Researcher: The target is a helix-turn-helix domain protein from Planctomycetia. The site spans helices, loops and a strand, mixing hydrophobic and charged residues.

Target: MTESETEYLTIKAACELLGVSHNTLRSWGAAEKIVEYRHPVNNYRLFRKDDVLELKERLANPQPNKSAPAKQRKAK

Starting nanobody, numbered sequentially like the target: DVQLQASGGGSVQAGGSLRLSCVASQNISNFFYLGWYRQVPGSQRERVALISRRSTDYAGSVEGRFTISRDNAKNSIYLQMNNLKPEDSAVYYCRATDFNAYWGQGTQVTVSS

Predicted complex (target, then binder):
Amino acid sequence: MTESETEYLTIKAACELLGVSHNTLRSWGAAEKIVEYRHPVNNYRLFRKDDVLELKERLANPQPNKSAPAKQRKAK
Amino acid sequence: DVQLQASGGGSVQAGGSLRLSCVASQNISNFFYLGWYRQVPGSQRERVALISRRSTDYAGSVEGRFTISRDNAKNSIYLQMNNLKPEDSAVYYCRATDFNAYWGQGTQVTVSS
Repeated sequence: MTESETEYLTIKAACELLGVSHNTLRSWGAAEKIVEYRHPVNNYRLFRKDDVLELKERLANPQPNKSAPAKQRKAK
Repeated sequence: DVQLQASGGGSVQAGGSLRLSCVASQNISNFFYLGWYRQVPGSQRERVALISRRSTDYAGSVEGRFTISRDNAKNSIYLQMNNLKPEDSAVYYCRATDFNAYWGQGTQVTVSS
């Protein structure tokens, strides 16, 4: 038994949250960068809201650069 | 560079169980998706189970029989496969996604009737 409810977004709503075009999100769905689902009645593209929110967070959060120049003081 | 190593495949009679393991070379908490796919010769790979930070998803044909899980401390994901059927026979692959997709080597699962 699952405790959480799965909520899905239309492509329009997902694009608004992500700040990307419909063509971009369709391309990401086709490449399985984000899983795309189909509405059972009208076959429109759907995306899990949790997935869209997670992707938005990742796009908004700069990742640490492991190769960044050392901020260490030069000893020499 | 991400490397994934899948293991735990083998031969089992119908009704039996197997547990697949996949170990990543990097911290698995950094991936957007982790999952298991399977492929029968001559067919496309199909998604079997997927785990994200907040949810899991299963193919209808395996729901209630298979369970995906993760252990961040061991950089591993698992697929517990119960009540196996001959149609579950396939090569199983683990996959991780951080916007790019990374695939493990396959592990063969064979279920005899």

Modeller: All structures and binding effects here are predicted, not measured. Each mutant is built on and compared with the reference, the best design so far.

Researcher: Binder Ser55 grazes target Arg48, and binder Phe99 rests against target Trp28, Lys33 and Leu55. Ser55Pro with Phe99Gln: keep or toss?

Modeller: Toss; predicted binding worsens. No reliable pose emerges, but polar glutamine may suit that largely hydrophobic patch poorly.

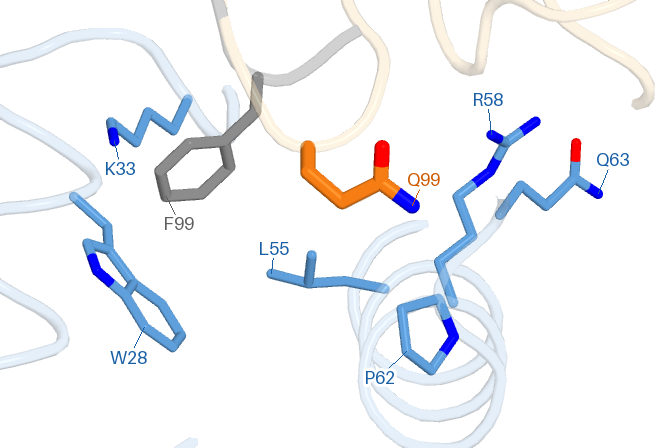
Phe99Gln, old side chain gray and new orange, with target Trp28, Lys33 and Leu55 in blue. In every panel, a dashed line is a polar contact in that particular model; the text goes by what most predictions agree on, which may be fewer bonds.

Researcher: At those same contacts, does Ser55Gln with Phe99Gln cost us binding?

Modeller: Yes, the predicted loss is large, and the pose is uncertain. Both mutants share Phe99Gln, though neither isolates it.

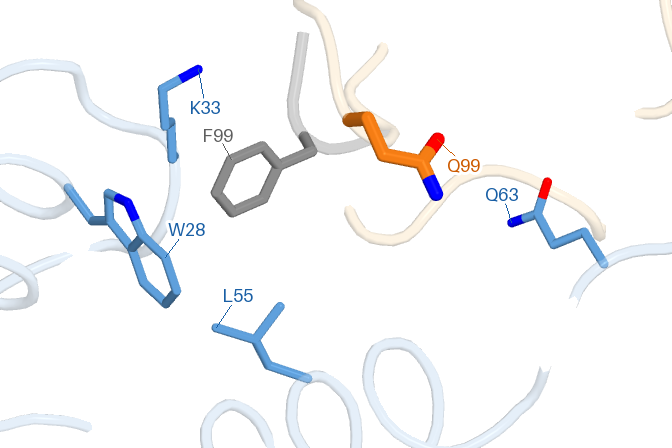
Phe99Gln overlaid on the reference pose, with target Trp28, Lys33 and Leu55.

Researcher: Binder Tyr33 hydrogen-bonds to target Asp51 and the Val35 backbone; binder Asp57 engages target Tyr37 and Arg48. Do Tyr33Thr, Asp57Gly and Phe99Tyr together strengthen or weaken binding?

Modeller: They are predicted to weaken it. The pose is unresolved, though the two shorter residues may lose polar contacts.

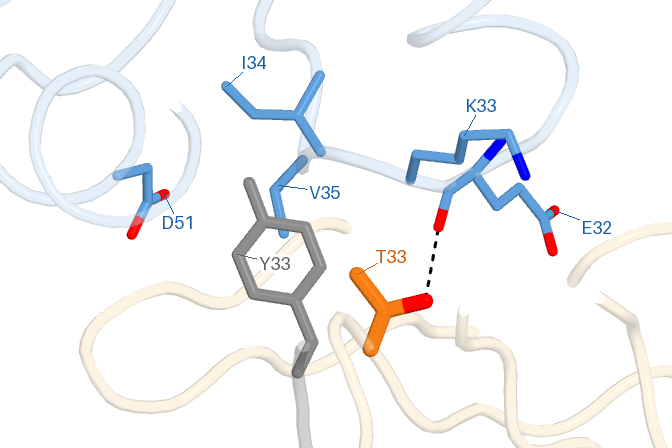
Tyr33Thr with target Ile34, Val35 and Asp51.

Researcher: Ser55Arg, Asp57Glu and Phe99Leu revisit the contacts around target Arg48, Tyr37 and Trp28. Stronger or weaker?

Modeller: Much stronger in the prediction, making this the reference. Binder Arg55 forms a salt bridge with target Asp51 and a hydrogen bond with target Tyr37, despite lying against positive Arg48. Binder Glu57 keeps target Tyr37 but loses the Arg48 bridge, while binder Leu99 touches target Leu59 and retains a backbone hydrogen bond to Lys33. The arginine's new bonds plausibly help, but the credit belongs to all three edits together.

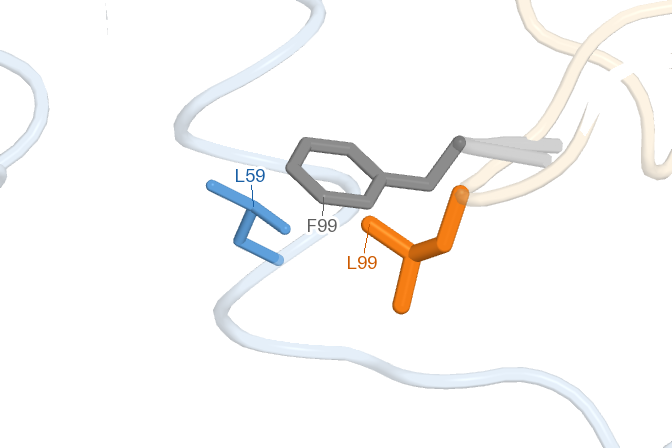
Phe99Leu with target Leu59, the old binder overlaid on the new pose.

Researcher: Binder Phe32 nestles among target Ile34, Asp51, Glu54, Leu55 and Arg58; binder Arg54 skims target Asp50, Glu54 and Glu57. Do Phe32Val, Arg54Ser and Arg55His make a stronger binder or a weaker one?

Modeller: A far weaker one, as modelled, and the pose shifts. Val32 keeps only target Glu54 and Arg58. Binder Ser54 and His55 hydrogen-bond to target Arg48, but the Asp51 bridge disappears. Lost packing and charge pairing could both contribute.

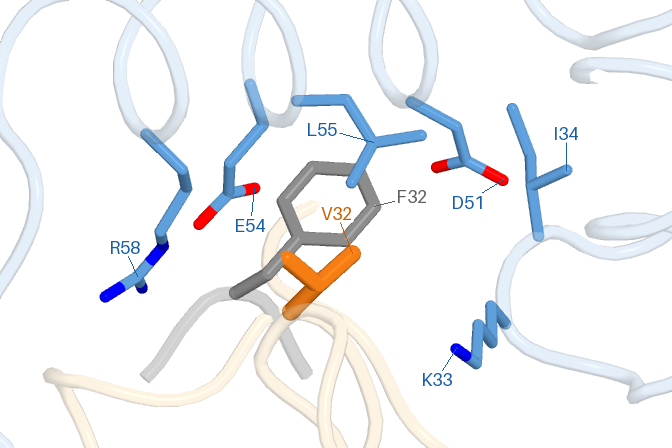
Phe32Val with target Ile34, Glu54, Leu55 and Arg58.

Researcher: Binder Gln26 touches target Ser67, binder Tyr33 lies along target Lys33 to Val35, and binder Glu57 meets target Tyr37. Gln26Thr, Tyr33Asn and Glu57Gly: keep or toss?

Modeller: Toss; computed binding falls sharply. Without a dependable pose, I can only suspect that the smaller residues fall short of their partners.

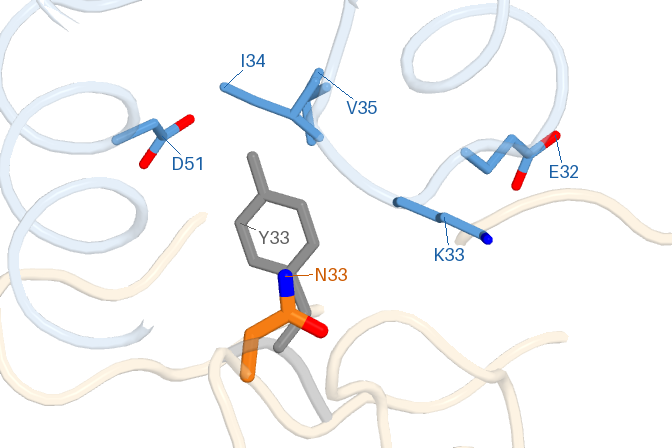
Tyr33Asn with target Lys33, Ile34, Val35 and Asp51.

Researcher: Binder Ser29 and Asn30 make backbone hydrogen bonds to target Arg58, and binder Arg55 pairs with target Asp51. Do Ser29Gly, Asn30Arg and Arg55Ala cost anything?

Modeller: Yes, much of the predicted binding, and no clear pose remains. Alanine cannot form the salt bridge, and the added arginine might repel target Arg58.

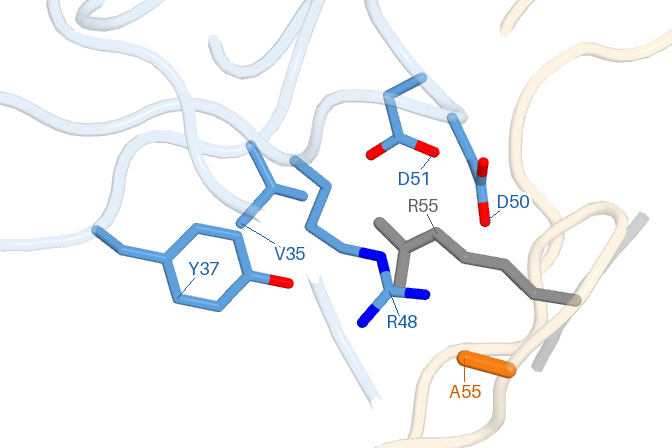
Arg55Ala with target Tyr37, Arg48 and Asp51.

Researcher: Phe32Gly alone removes the ring lying against target Ile34 and Leu55. Is it predicted to strengthen or weaken binding?

Modeller: To weaken it greatly, leaving no trustworthy pose. This isolates binder Phe32 as important, probably because its ring fills a hydrophobic hollow; glycine may also loosen the loop.

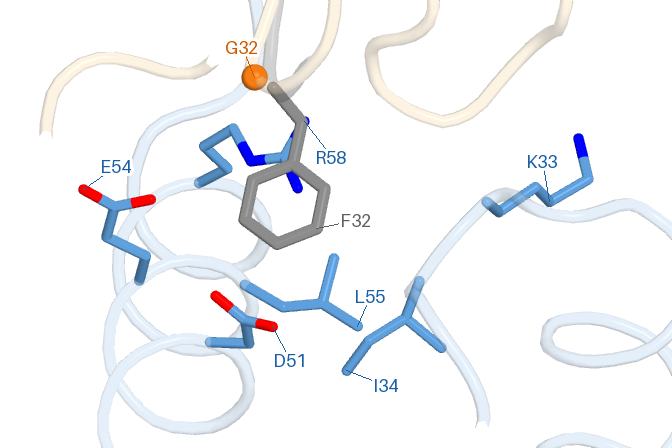
Phe32Gly with target Ile34, Leu55 and Arg58.

Researcher: Phe32Ala, Arg55Lys and Leu99Ile alter that ring, the partner of target Asp51, and the residue against target Leu59. Stronger or weaker?

Modeller: Far weaker by prediction, with the pose undetermined. Losing the ring could suffice, although the two conservative edits may also matter.

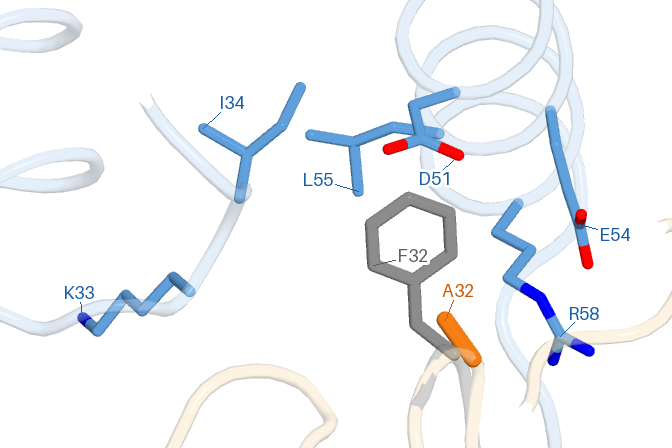
Phe32Ala overlaid on the reference pose, with target Ile34, Leu55 and Arg58.

Researcher: Binder Ser29 and Phe31 hold target Arg58 through their backbones, beside the same ring. Do Ser29Pro, Phe31Tyr and Phe32Ser give a stronger or weaker binder?

Modeller: A much weaker one is expected, with no settled pose. Again the ring is missing, and proline might distort this first binding loop, CDR1.

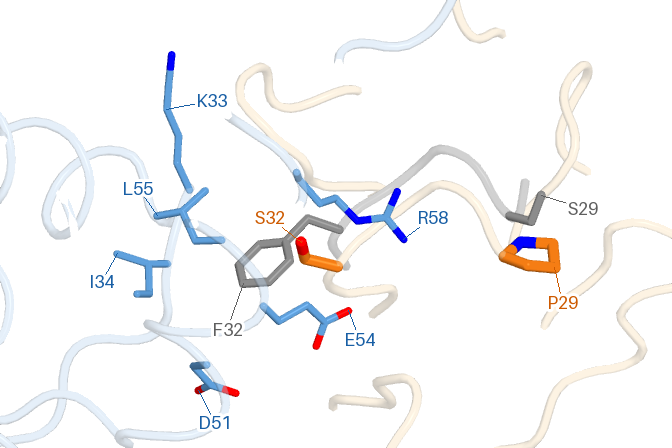
Phe32Ser and Ser29Pro with target Ile34, Leu55 and Arg58.

Researcher: Asn30Gln and Phe32Tyr make modest changes to two residues contacting target Arg58. Keep or toss?

Modeller: Toss; predicted binding drops steeply. Gln30 preserves the backbone bond. Tyr32 gains a hydrogen bond to the backbone of target Asp51 but stops packing against Ile34. The hydroxyl may displace the ring, though the glutamine's effect cannot be separated.

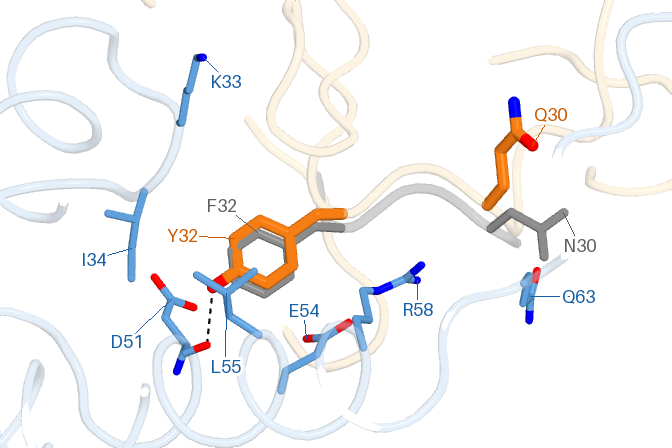
Phe32Tyr and Asn30Gln with target Ile34, Asp51 and Arg58.

Researcher: Tyr33Leu removes the hydrogen bonds to target Val35 and Asp51. Does it cost us binding?

Modeller: No, predicted binding roughly holds, and the reference stays. Leu33 touches only target Ile34. Elsewhere, binder Arg53 gains a salt bridge to target Glu57, while binder Asn30 and Thr97 lose contacts. That bridge may compensate, but the contacts do not fully explain the tolerance.

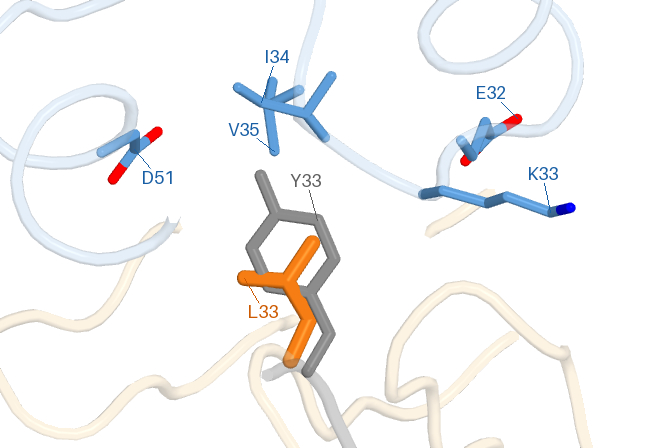
Tyr33Leu with target Ile34, Val35 and Asp51.

Researcher: Arg54Ser alone shortens a side chain that only brushes target Asp50, Glu54 and Glu57. Does it strengthen or weaken binding?

Modeller: It is predicted to strengthen it, and joins the reference. Ser54 makes little contact, but neighbouring Arg53 gains a salt bridge to target Glu57. Perhaps removing an adjacent positive charge lets Arg53 settle. The earlier loss involving Arg54Ser therefore probably stems from its companion edits.

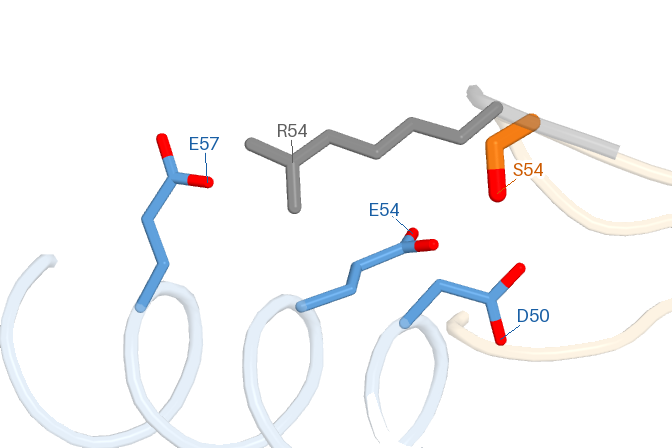
Arg54Ser with target Asp50, Glu54 and Glu57.

Researcher: Binder Ser29 bonds to target Arg58, binder Ser52 grazes target Asp51 and Glu54, and binder Arg53 holds that bridge. Ser29Gly, Ser52Tyr and Arg53Leu: stronger or weaker?

Modeller: Much weaker, as computed, with no reliable pose. Leucine cannot pair with an acid, and tyrosine may crowd the interface.

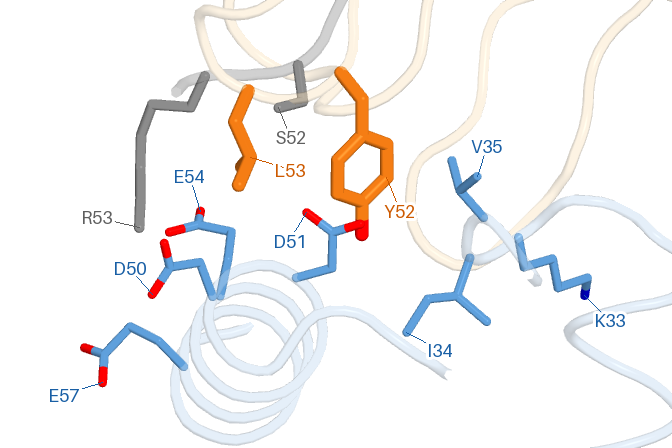
Arg53Leu and Ser52Tyr with target Asp51, Glu54 and Glu57.

Researcher: Binder Arg55 links target Tyr37 and Asp51, and binder Leu99 now sits against target Trp28 and Leu55. Is Arg55His with Leu99Phe a stronger or weaker binder than the reference?

Modeller: A weaker one, by prediction. Phe99 recovers its original contacts, while His55 engages only target Arg48. Losing the bonds to target Asp51 and Tyr37 is a plausible cause, though not an isolated one.

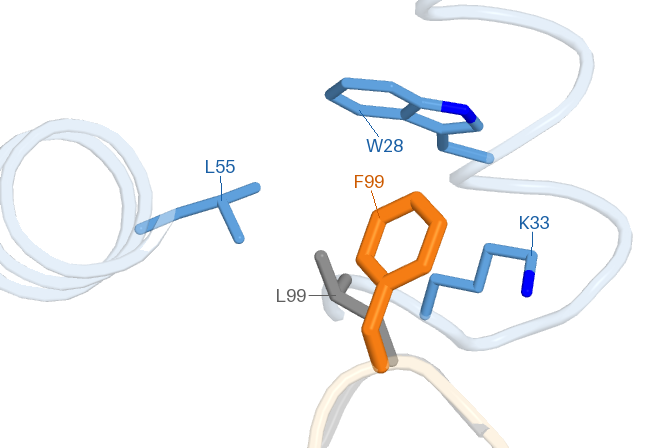
Leu99Phe with target Trp28, Lys33 and Leu55, the old binder overlaid on the new pose.

Researcher: Binder Thr97 scarcely reaches target Lys33, and binder Ala101 has no steady contact. Thr97Ser with Ala101Val: keep or toss?

Modeller: Keep; predicted binding improves. Ser97 remains peripheral, while Val101 leans on target Lys33. Valine may cover the lysine's hydrocarbon stem, though either edit could contribute.

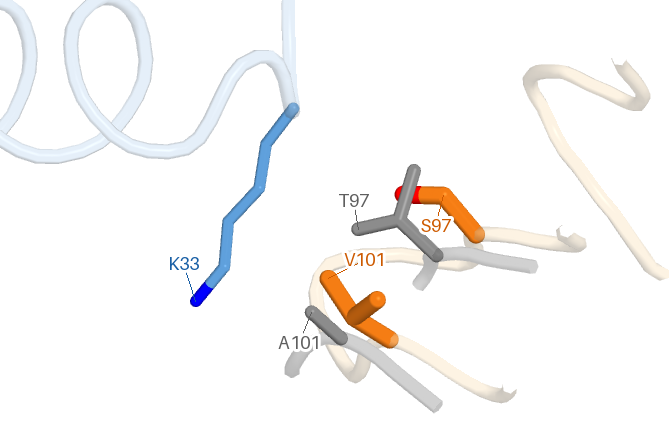
Ala101Val and Thr97Ser with target Lys33.

Researcher: Which design comes out best overall?

Modeller: That mutant, predicted to bind far better than the start. It carries Arg54Ser, Ser55Arg, Asp57Glu, Thr97Ser, Phe99Leu and Ala101Val: DVQLQASGGGSVQAGGSLRLSCVASQNISNFFYLGWYRQVPGSQRERVALISRSRTEYAGSVEGRFTISRDNAKNSIYLQMNNLKPEDSAVYYCRASDLNVYWGQGTQVTVSS

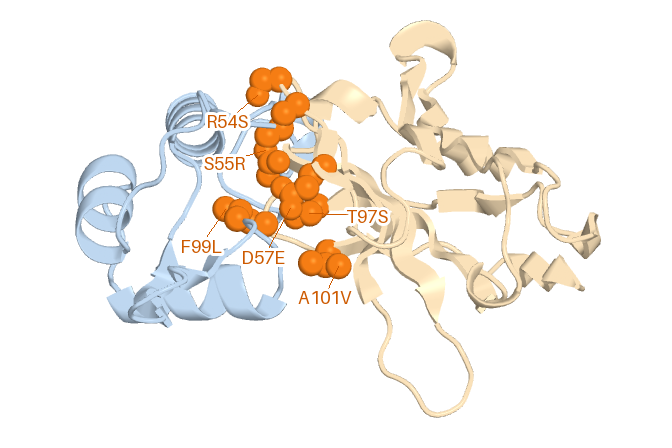
The final complex, target pale blue and binder pale orange, with changed side chains as orange spheres.

Researcher: What does this target want from a binder?

Modeller: In CDR1, the predictions favor phenylalanine at 32 against target Ile34 and Leu55, with nearby backbone bonds to target Arg58. Position 33 accepts tyrosine or leucine.

In CDR2, they favor arginines at 53 and 55, reaching target Glu57 and Asp51, with a small serine between them and glutamate at 57 against target Tyr37. In CDR3, they favor hydrophobic leucine at 99 and valine at 101 around target Lys33. Binder Tyr37, Arg47 and Arg95, never edited, surround target Glu32.

They disfavor mutants that shrink binder Phe32 or add a hydroxyl to it, replace Arg53 or Arg55, or put glutamine at 99, though most of that evidence comes from combined edits. Positive charge appears to help where it actually reaches a partner.